User: The target is an HMA domain protein.

Target sequence: MSNSRAEFTVSKDADGETIEDALHEREGVQLAAFDPETGLVEVRHGEALISTEEIESTVRELGYDVE

Starting minibinder: SKKDIKEIAELLFKILEVAIKKYPDIEVISELQKVLEKAFLRAKNGELSEEQYRKKLKRIFNQLKKIFKDFGIDVEKDLGKGEEFDRIEKILNQ

A model of the two together, with the target as the first chain:
Amino acid sequence: MSNSRAEFTVSKDADGETIEDALHEREGVQLAAFDPETGLVEVRHGEALISTEEIESTVRELGYDVE
Amino acid sequence: SKKDIKEIAELLFKILEVAIKKYPDIEVISELQKVLEKAFLRAKNGELSEEQYRKKLKRIFNQLKKIFKDFGIDVEKDLGKGEEFDRIEKILNQ
């Protein structure tokens, strides 16, 4: 059982609900949250099911720059 | 309906309360309760429509199912909340 945490930043103007919905559809994503004041995205995930890199790629595929 | 949505939220709070007490070291469970609290307050303050609130509750329930699966938590055997869980699922699938 894995309980990993990924953190990365996107534009504060990003559509947080769209980001969160896309991440919640991924196997292994337990909880995703976007903070519009900082642009921070935090994701709790099972590393064996989805890596931080795959999480970030999901957000990039939506069209966002991920830092 | 409004009554159904209120019931979903109440049942989610009940399940999460027991889960947090039994598994205090699984931080994502308490984080999910905070998401539920925020959704409830936004709905109470008129910031979410009934439809938006129902959608958020459904999302929270789906994430609860994923978390319990990932950590091997059986809602009936480990938490005694099988009836509550089944009731939420029934409402959301109507």
């Amino acid at each position: 059982m894995s309980n990993s945490r990924a953190e990365f930043t996107v534009s504060k103007d990003a559509d947080g609900e769209t980001i969160e919905d896309a991440l919640h559809e991924r196997e292994g994503v337990q909880l995703a949250a976007f903070d519009p004041e900082t642009g921070l995205v935090e994701v709790r995930h099972g590393e064996a099911l989805i890596s931080t890199e795959e999480i970030e790629s999901t957000v990039r595929e939506l069209g966002y720059d991920v830092e | 309906s409004k009554k159904d949505i209120k019931e979903i939220a109440e049942l989610l709070f009940k399940i999460l309360e027991v889960a947090i007490k039994k598994y205090p070291d699984i931080e994502v469970i308490s984080e999910l309760q905070k998401v539920l609290e925020k959704a409830f307050l936004r709905a109470k303050n008129g910031e979410l429509s009934e439809e938006q609130y129902r959608k958020k509750l459904k999302r929270i329930f789906n994430q609860l199912k994923k978390i319990f699966k990932d950590f091997g938590i059986d809602v009936e055997k480990d938490l005694g909340k099988g009836e509550e869980f089944d009731r939420i699922e029934k409402i959301l699938n109507q």

All structures and binding effects here are model predictions, so experiments could show something different.

The first design mutates the binder with E31->Y + L32->K + Q63->K. E31 forms a salt bridge with target R44, L32 grazes target L31, and Q63 rests against target H24 while hydrogen bonding to the backbone of target Q30. What happens?

Model: Predicted binding is reduced, so the starting design remains the parent. No reliable pose emerges. Losing a salt bridge or placing charge beside target L31 could be responsible, but the mutations cannot be separated.

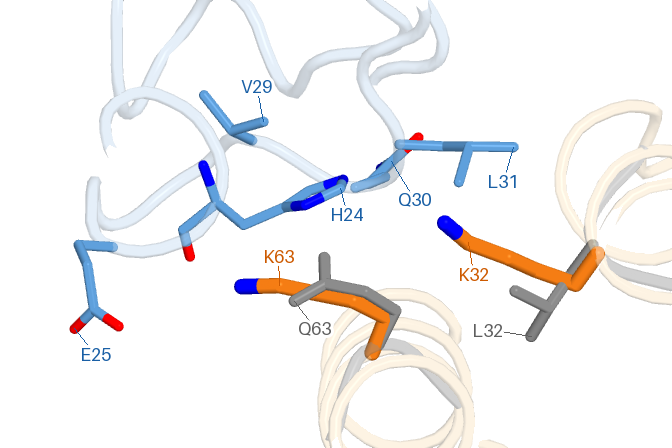
Q63->K and L32->K are overlaid on the parent's pose near target H24, Q30 and L31, with old side chains gray, new ones orange and target residues blue. Dashes in these pictures mark polar contacts in a single prediction; the text counts only contacts that most of the models share.

User: What about E31->Q + V35->M + K55->Y? E31 pairs with target R44, V35 touches target L31, and K55 pairs with target E17.

Model: This design ranks lower, and its placement is uncertain. Removing the charges behind those salt bridges is a plausible cause, though the larger methionine may contribute.

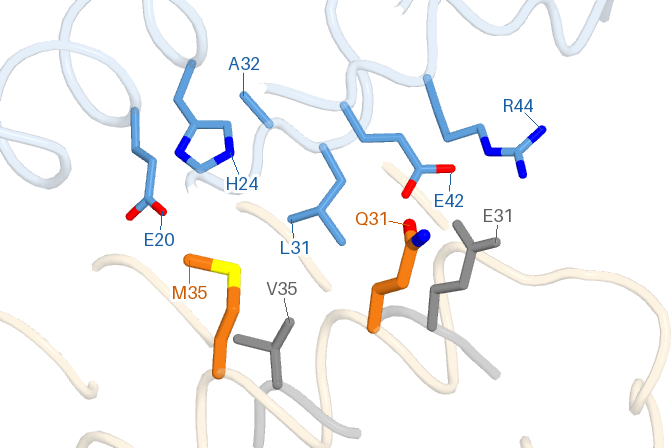
E31->Q and V35->M are shown with target L31, E42 and R44.

User: And K55->R alone, at the lysine that pairs with target E17?

Model: Predicted binding is essentially unchanged, and the parent stays. Arginine keeps the salt bridge, while binder K56 gains one with target E20. Either positive side chain seems to serve here.

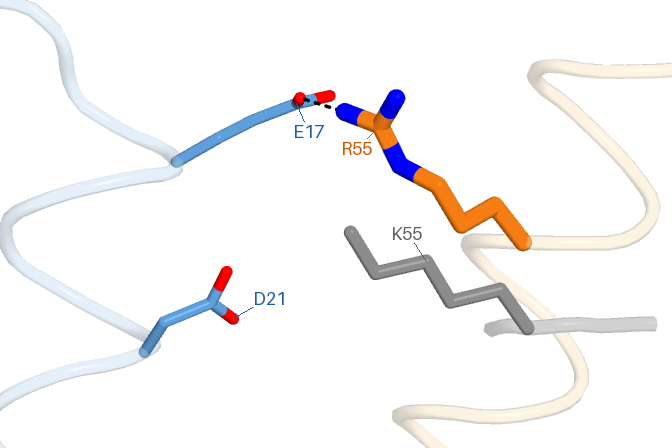
K55->R is shown beside target E17 and D21.

User: Binder D70 lies against target M1 and hydrogen bonds to target Q30. What does D70->K do?

Model: It reduces predicted binding and leaves no dependable pose. Lysine is longer, oppositely charged and unable to accept a hydrogen bond as aspartate does, any of which might matter.

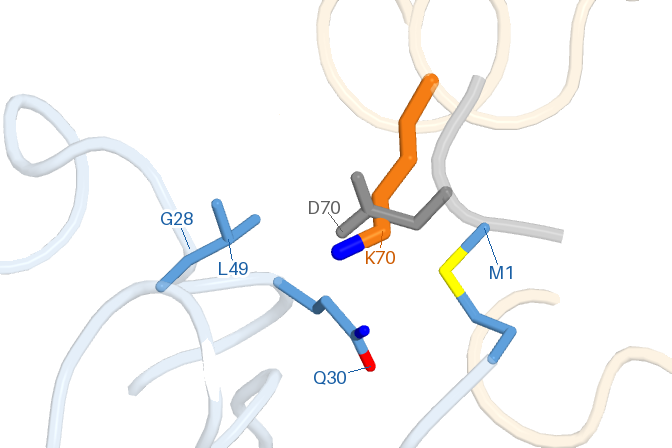
D70->K appears with target M1, G28, Q30 and L49.

User: How about I91->L, in the binder's fifth helix, where I91 makes no lasting target contact?

Model: The design ranks about level with the parent and is not kept. Leucine makes no lasting contact either, as expected for a conservative change away from the interface. Binder F71 loses its contact with target M1 at no apparent cost.

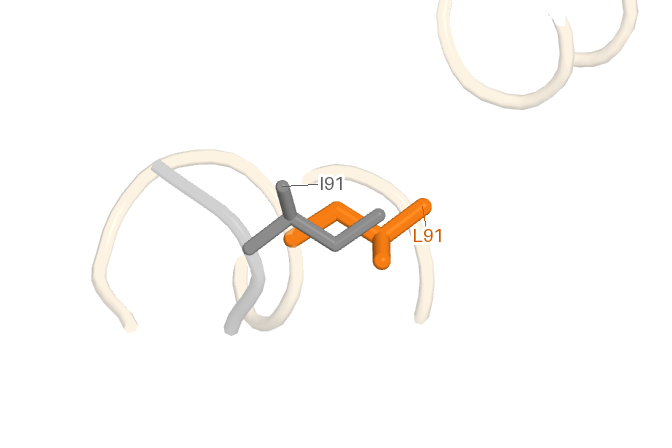
I91->L is shown with no target residue close enough to draw.

User: Next is Q63->S. The glutamine touches target H24 and bonds to the backbone of target Q30.

Model: Predicted binding is improved, and this becomes the parent. Serine keeps the backbone bond and hydrogen bonds to target H24, while binder K55 gains a salt bridge with target D21. The short side chain may place its hydroxyl well for both polar partners.

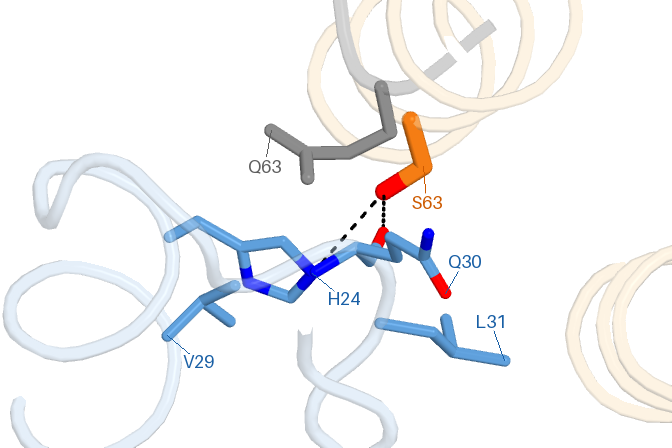
Q63->S is shown among target H24, V29, Q30 and L31.

User: On that parent, what about K55->R + S63->R + K66->R? K55 pairs with target D21, S63 bonds to target H24 and Q30, and K66 bonds to the target backbone at R26 and V29.

Model: It ranks far higher, and all three mutations carry forward. R55 lies against target E17 and forms a salt bridge with it. R63 hydrogen bonds to target H24 and packs against both H24 and target L31, while R66 has no stable partner.

The binder's second helix also changes contacts: V28 meets target Q30, and L32 settles against target L31 as V35 leaves it. Binder D70 loses its bond to target Q30. Arginine's reach at 63 may drive the gain, but this design alone cannot assign credit.

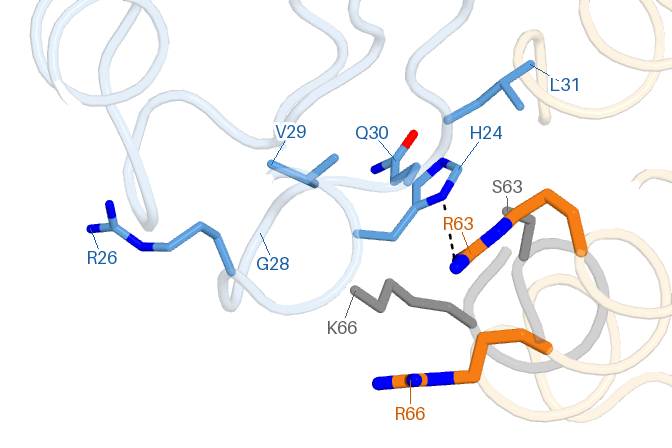
S63->R and K66->R are shown with target H24, R26, V29, Q30 and L31.

User: R63->Q restores the original residue where arginine now spans target H24 and L31. How does it fare?

Model: Predicted binding is greatly reduced. Glutamine holds target H24 but misses target L31, and the new contacts of binder V28 and L32 disappear. This single mutation shows that R63 matters in this parent, probably by supporting the packing around target L31.

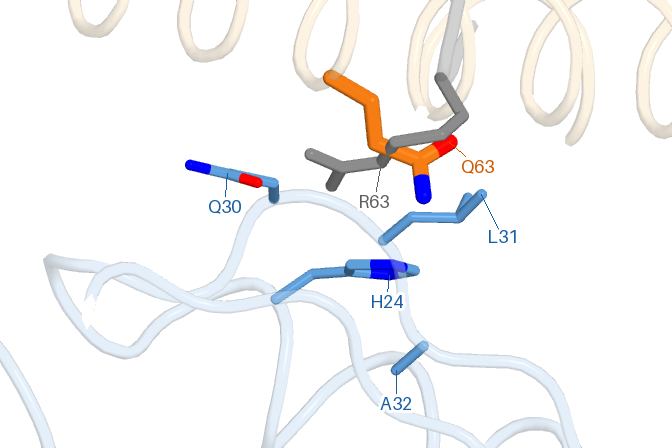
R63->Q appears beside target H24, Q30, L31 and A32.

User: What if E31->R replaces the glutamate paired with target R44?

Model: The design ranks far lower. R31 finds a salt bridge with target E42, but also puts positive charge near target R44. The new pairing apparently cannot offset turning an attraction into a repulsion.

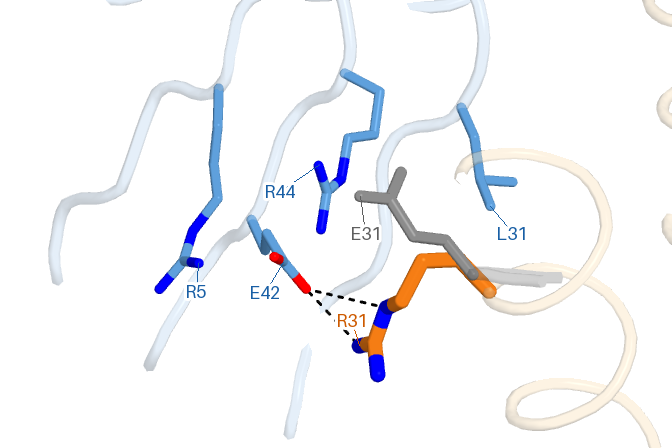
E31->R is shown with target R5, L31, E42 and R44.

User: Consider E31->R + R42->D + F71->Q. In the parent, E31 pairs with target R44, R42 brushes target P36, and F71 rests on target M1 and Q30.

Model: Predicted binding is sharply reduced, with no trustworthy pose. E31->R is damaging alone and could account for this, so the effects of the other mutations remain unclear.

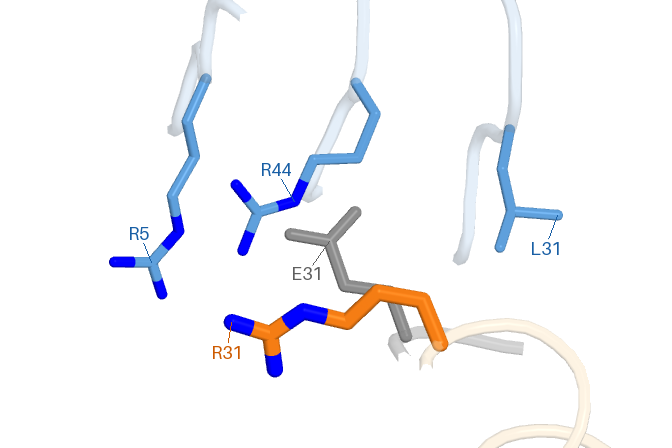
E31->R is drawn near target R5, L31 and R44.

User: And R63->N, replacing the arginine that contacts target H24 and L31?

Model: It ranks far below the parent. Asparagine hydrogen bonds to target H24 and the backbone of target Q30, but does not reach target L31. As with glutamine, polar bonds seem a poor substitute for arginine's long packing surface.

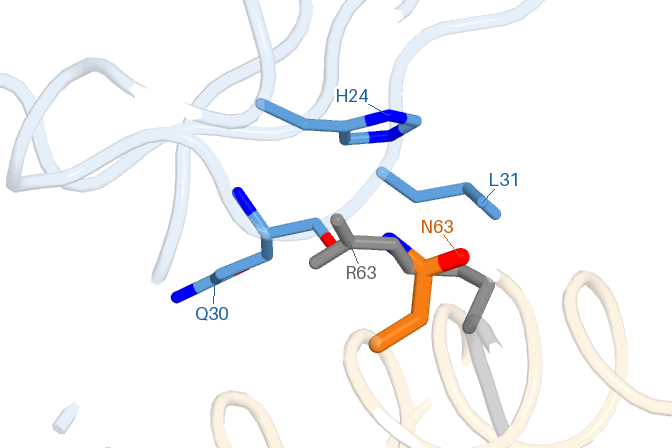
R63->N is shown against target H24, Q30 and L31.

User: Next comes R42->D + R59->F + F71->L. R42 skims target P36, R59 forms salt bridges with target E17, E20 and D21, and F71 touches target M1 and Q30.

Model: Predicted binding is much reduced, and the binder has no well-defined position. Phenylalanine cannot pair with that acidic patch, making R59->F a likely cause, although it is not isolated here.

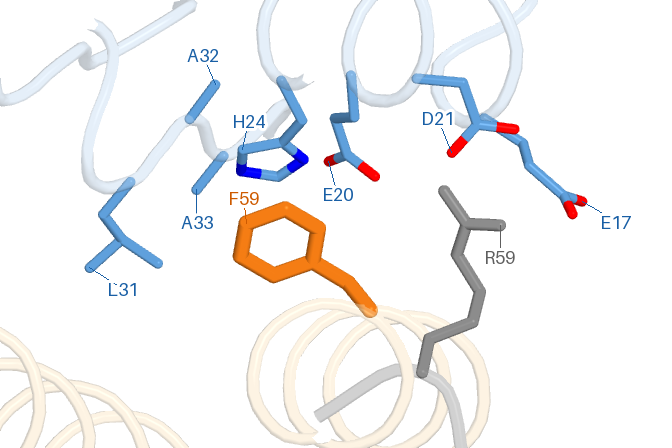
R59->F appears with target E17, E20, D21 and H24.

User: What does R59->K alone do, at the arginine engaging target E17, E20 and D21?

Model: That design ranks lower. Lysine retains the bridges to target E17 and D21 but loses E20, along with a hydrogen bond to the E17 backbone. Arginine's broad guanidinium group probably spans the patch better than a single amine.

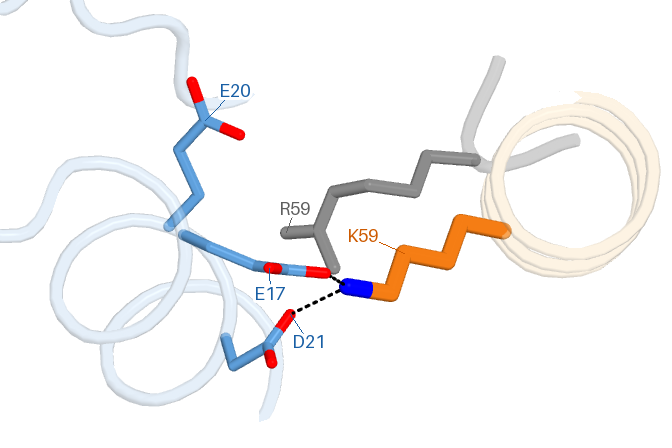
R59->K is shown with target E17, E20 and D21.

User: How about L32->A + N62->G + K90->E? L32 sits against target L31, while N62 and K90 have no persistent target contacts.

Model: There is a large reduction in predicted binding. Alanine only grazes target L31, and the other new residues stay out of contact. Lost hydrophobic packing is a reasonable explanation, but glycine could also destabilize the binder's third helix.

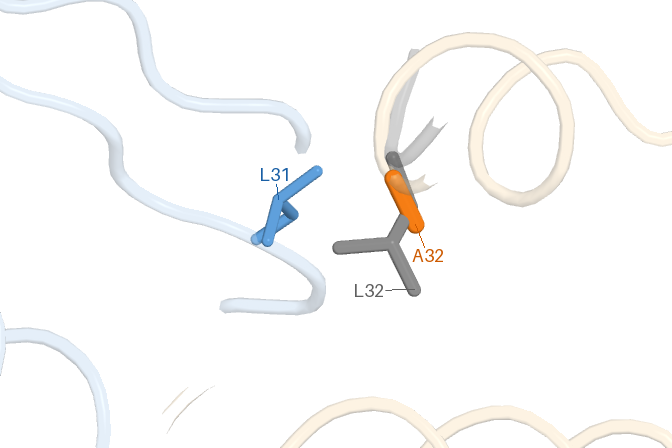
L32->A is shown next to target L31.

User: What about R63->H, where arginine bonds to target H24 and lies against target L31?

Model: It ranks far lower, without a reliable pose to inspect. Histidine is shorter, more rigid and usually neutral, so it may be unable to span those residues.

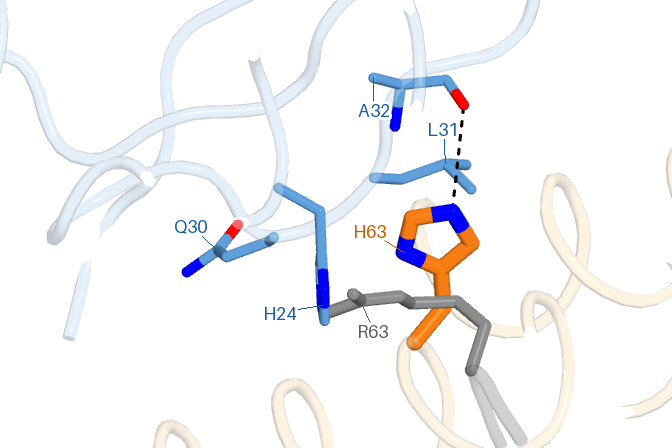
R63->H is drawn with target H24, Q30, L31 and A32.

User: Binder F71 touches target M1 and Q30. What happens with F71->L alone?

Model: Predicted binding is improved, making this the new parent. Leucine keeps the contact with target M1 and gives up Q30, while binder E27 gains packing against target R44. A smaller hydrophobic residue may fit more easily, though the contacts do not clearly explain the gain. The same mutation appears earlier in a design that ranks far lower, showing how a combination can hide a useful change.

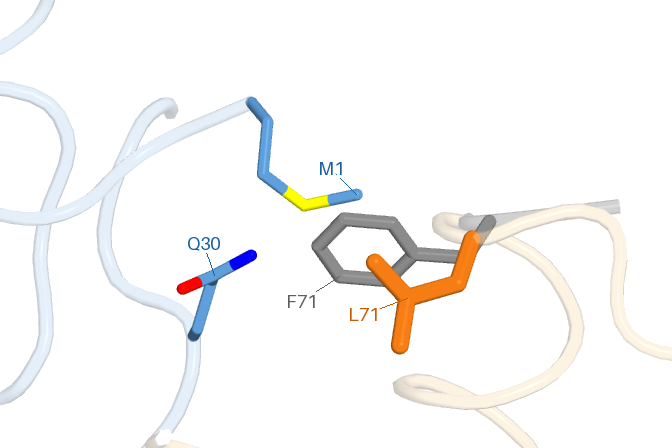
F71->L appears beside target M1 and Q30.

User: And L32->F, at the leucine packed against target L31?

Model: This ranks far below the parent. Phenylalanine still touches target L31, but binder R63 loses its own contact there and bonds to the backbone of target V29. The larger ring may crowd the arginine out of place.

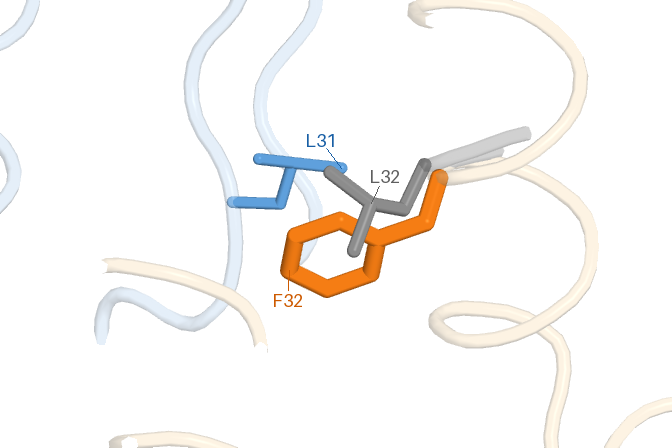
L32->F is shown with target L31.

User: Which design is best overall?

Model: The parent carrying K55->R + Q63->R + K66->R + F71->L relative to the start. It ranks far higher than the starting design, and its interface is predicted with confidence.

Final sequence: SKKDIKEIAELLFKILEVAIKKYPDIEVISELQKVLEKAFLRAKNGELSEEQYRRKLKRIFNRLKRIFKDLGIDVEKDLGKGEEFDRIEKILNQ

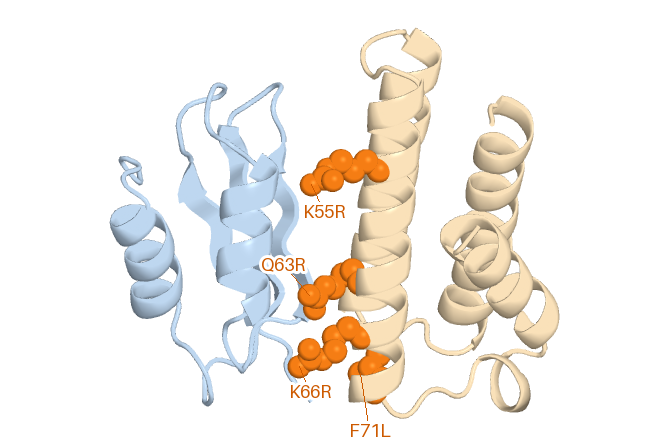
The final complex shows the target in pale blue and the binder in pale orange, with side chains that differ from the start as orange spheres.

User: What does this target want from a binder?

Model: The predictions favor snug packing around target L31, flanked by complementary charges. Binder position 63 does best with arginine, which reaches target H24 and L31 and, in the final design, the backbone of Q30. Binder V28 and L32 complete that packing, with leucine apparently a suitable size at 32. At binder 71, leucine is preferred to phenylalanine against target M1.

The target's acidic helix, with E17, E20 and D21, favors positive partners on the binder: arginine at 59, lysine or arginine at 55, and a supporting K56. Target R44 favors glutamate at binder 31. Binder K38 also pairs with target D35, though its importance is untested, and R66 has no demonstrated benefit of its own.

The predictions argue against positive charge at binder 31 or, in the starting design, at 70. They also disfavor an aromatic ring at 32, lysine in place of R59, and exchanging R63 for glutamine, asparagine or histidine.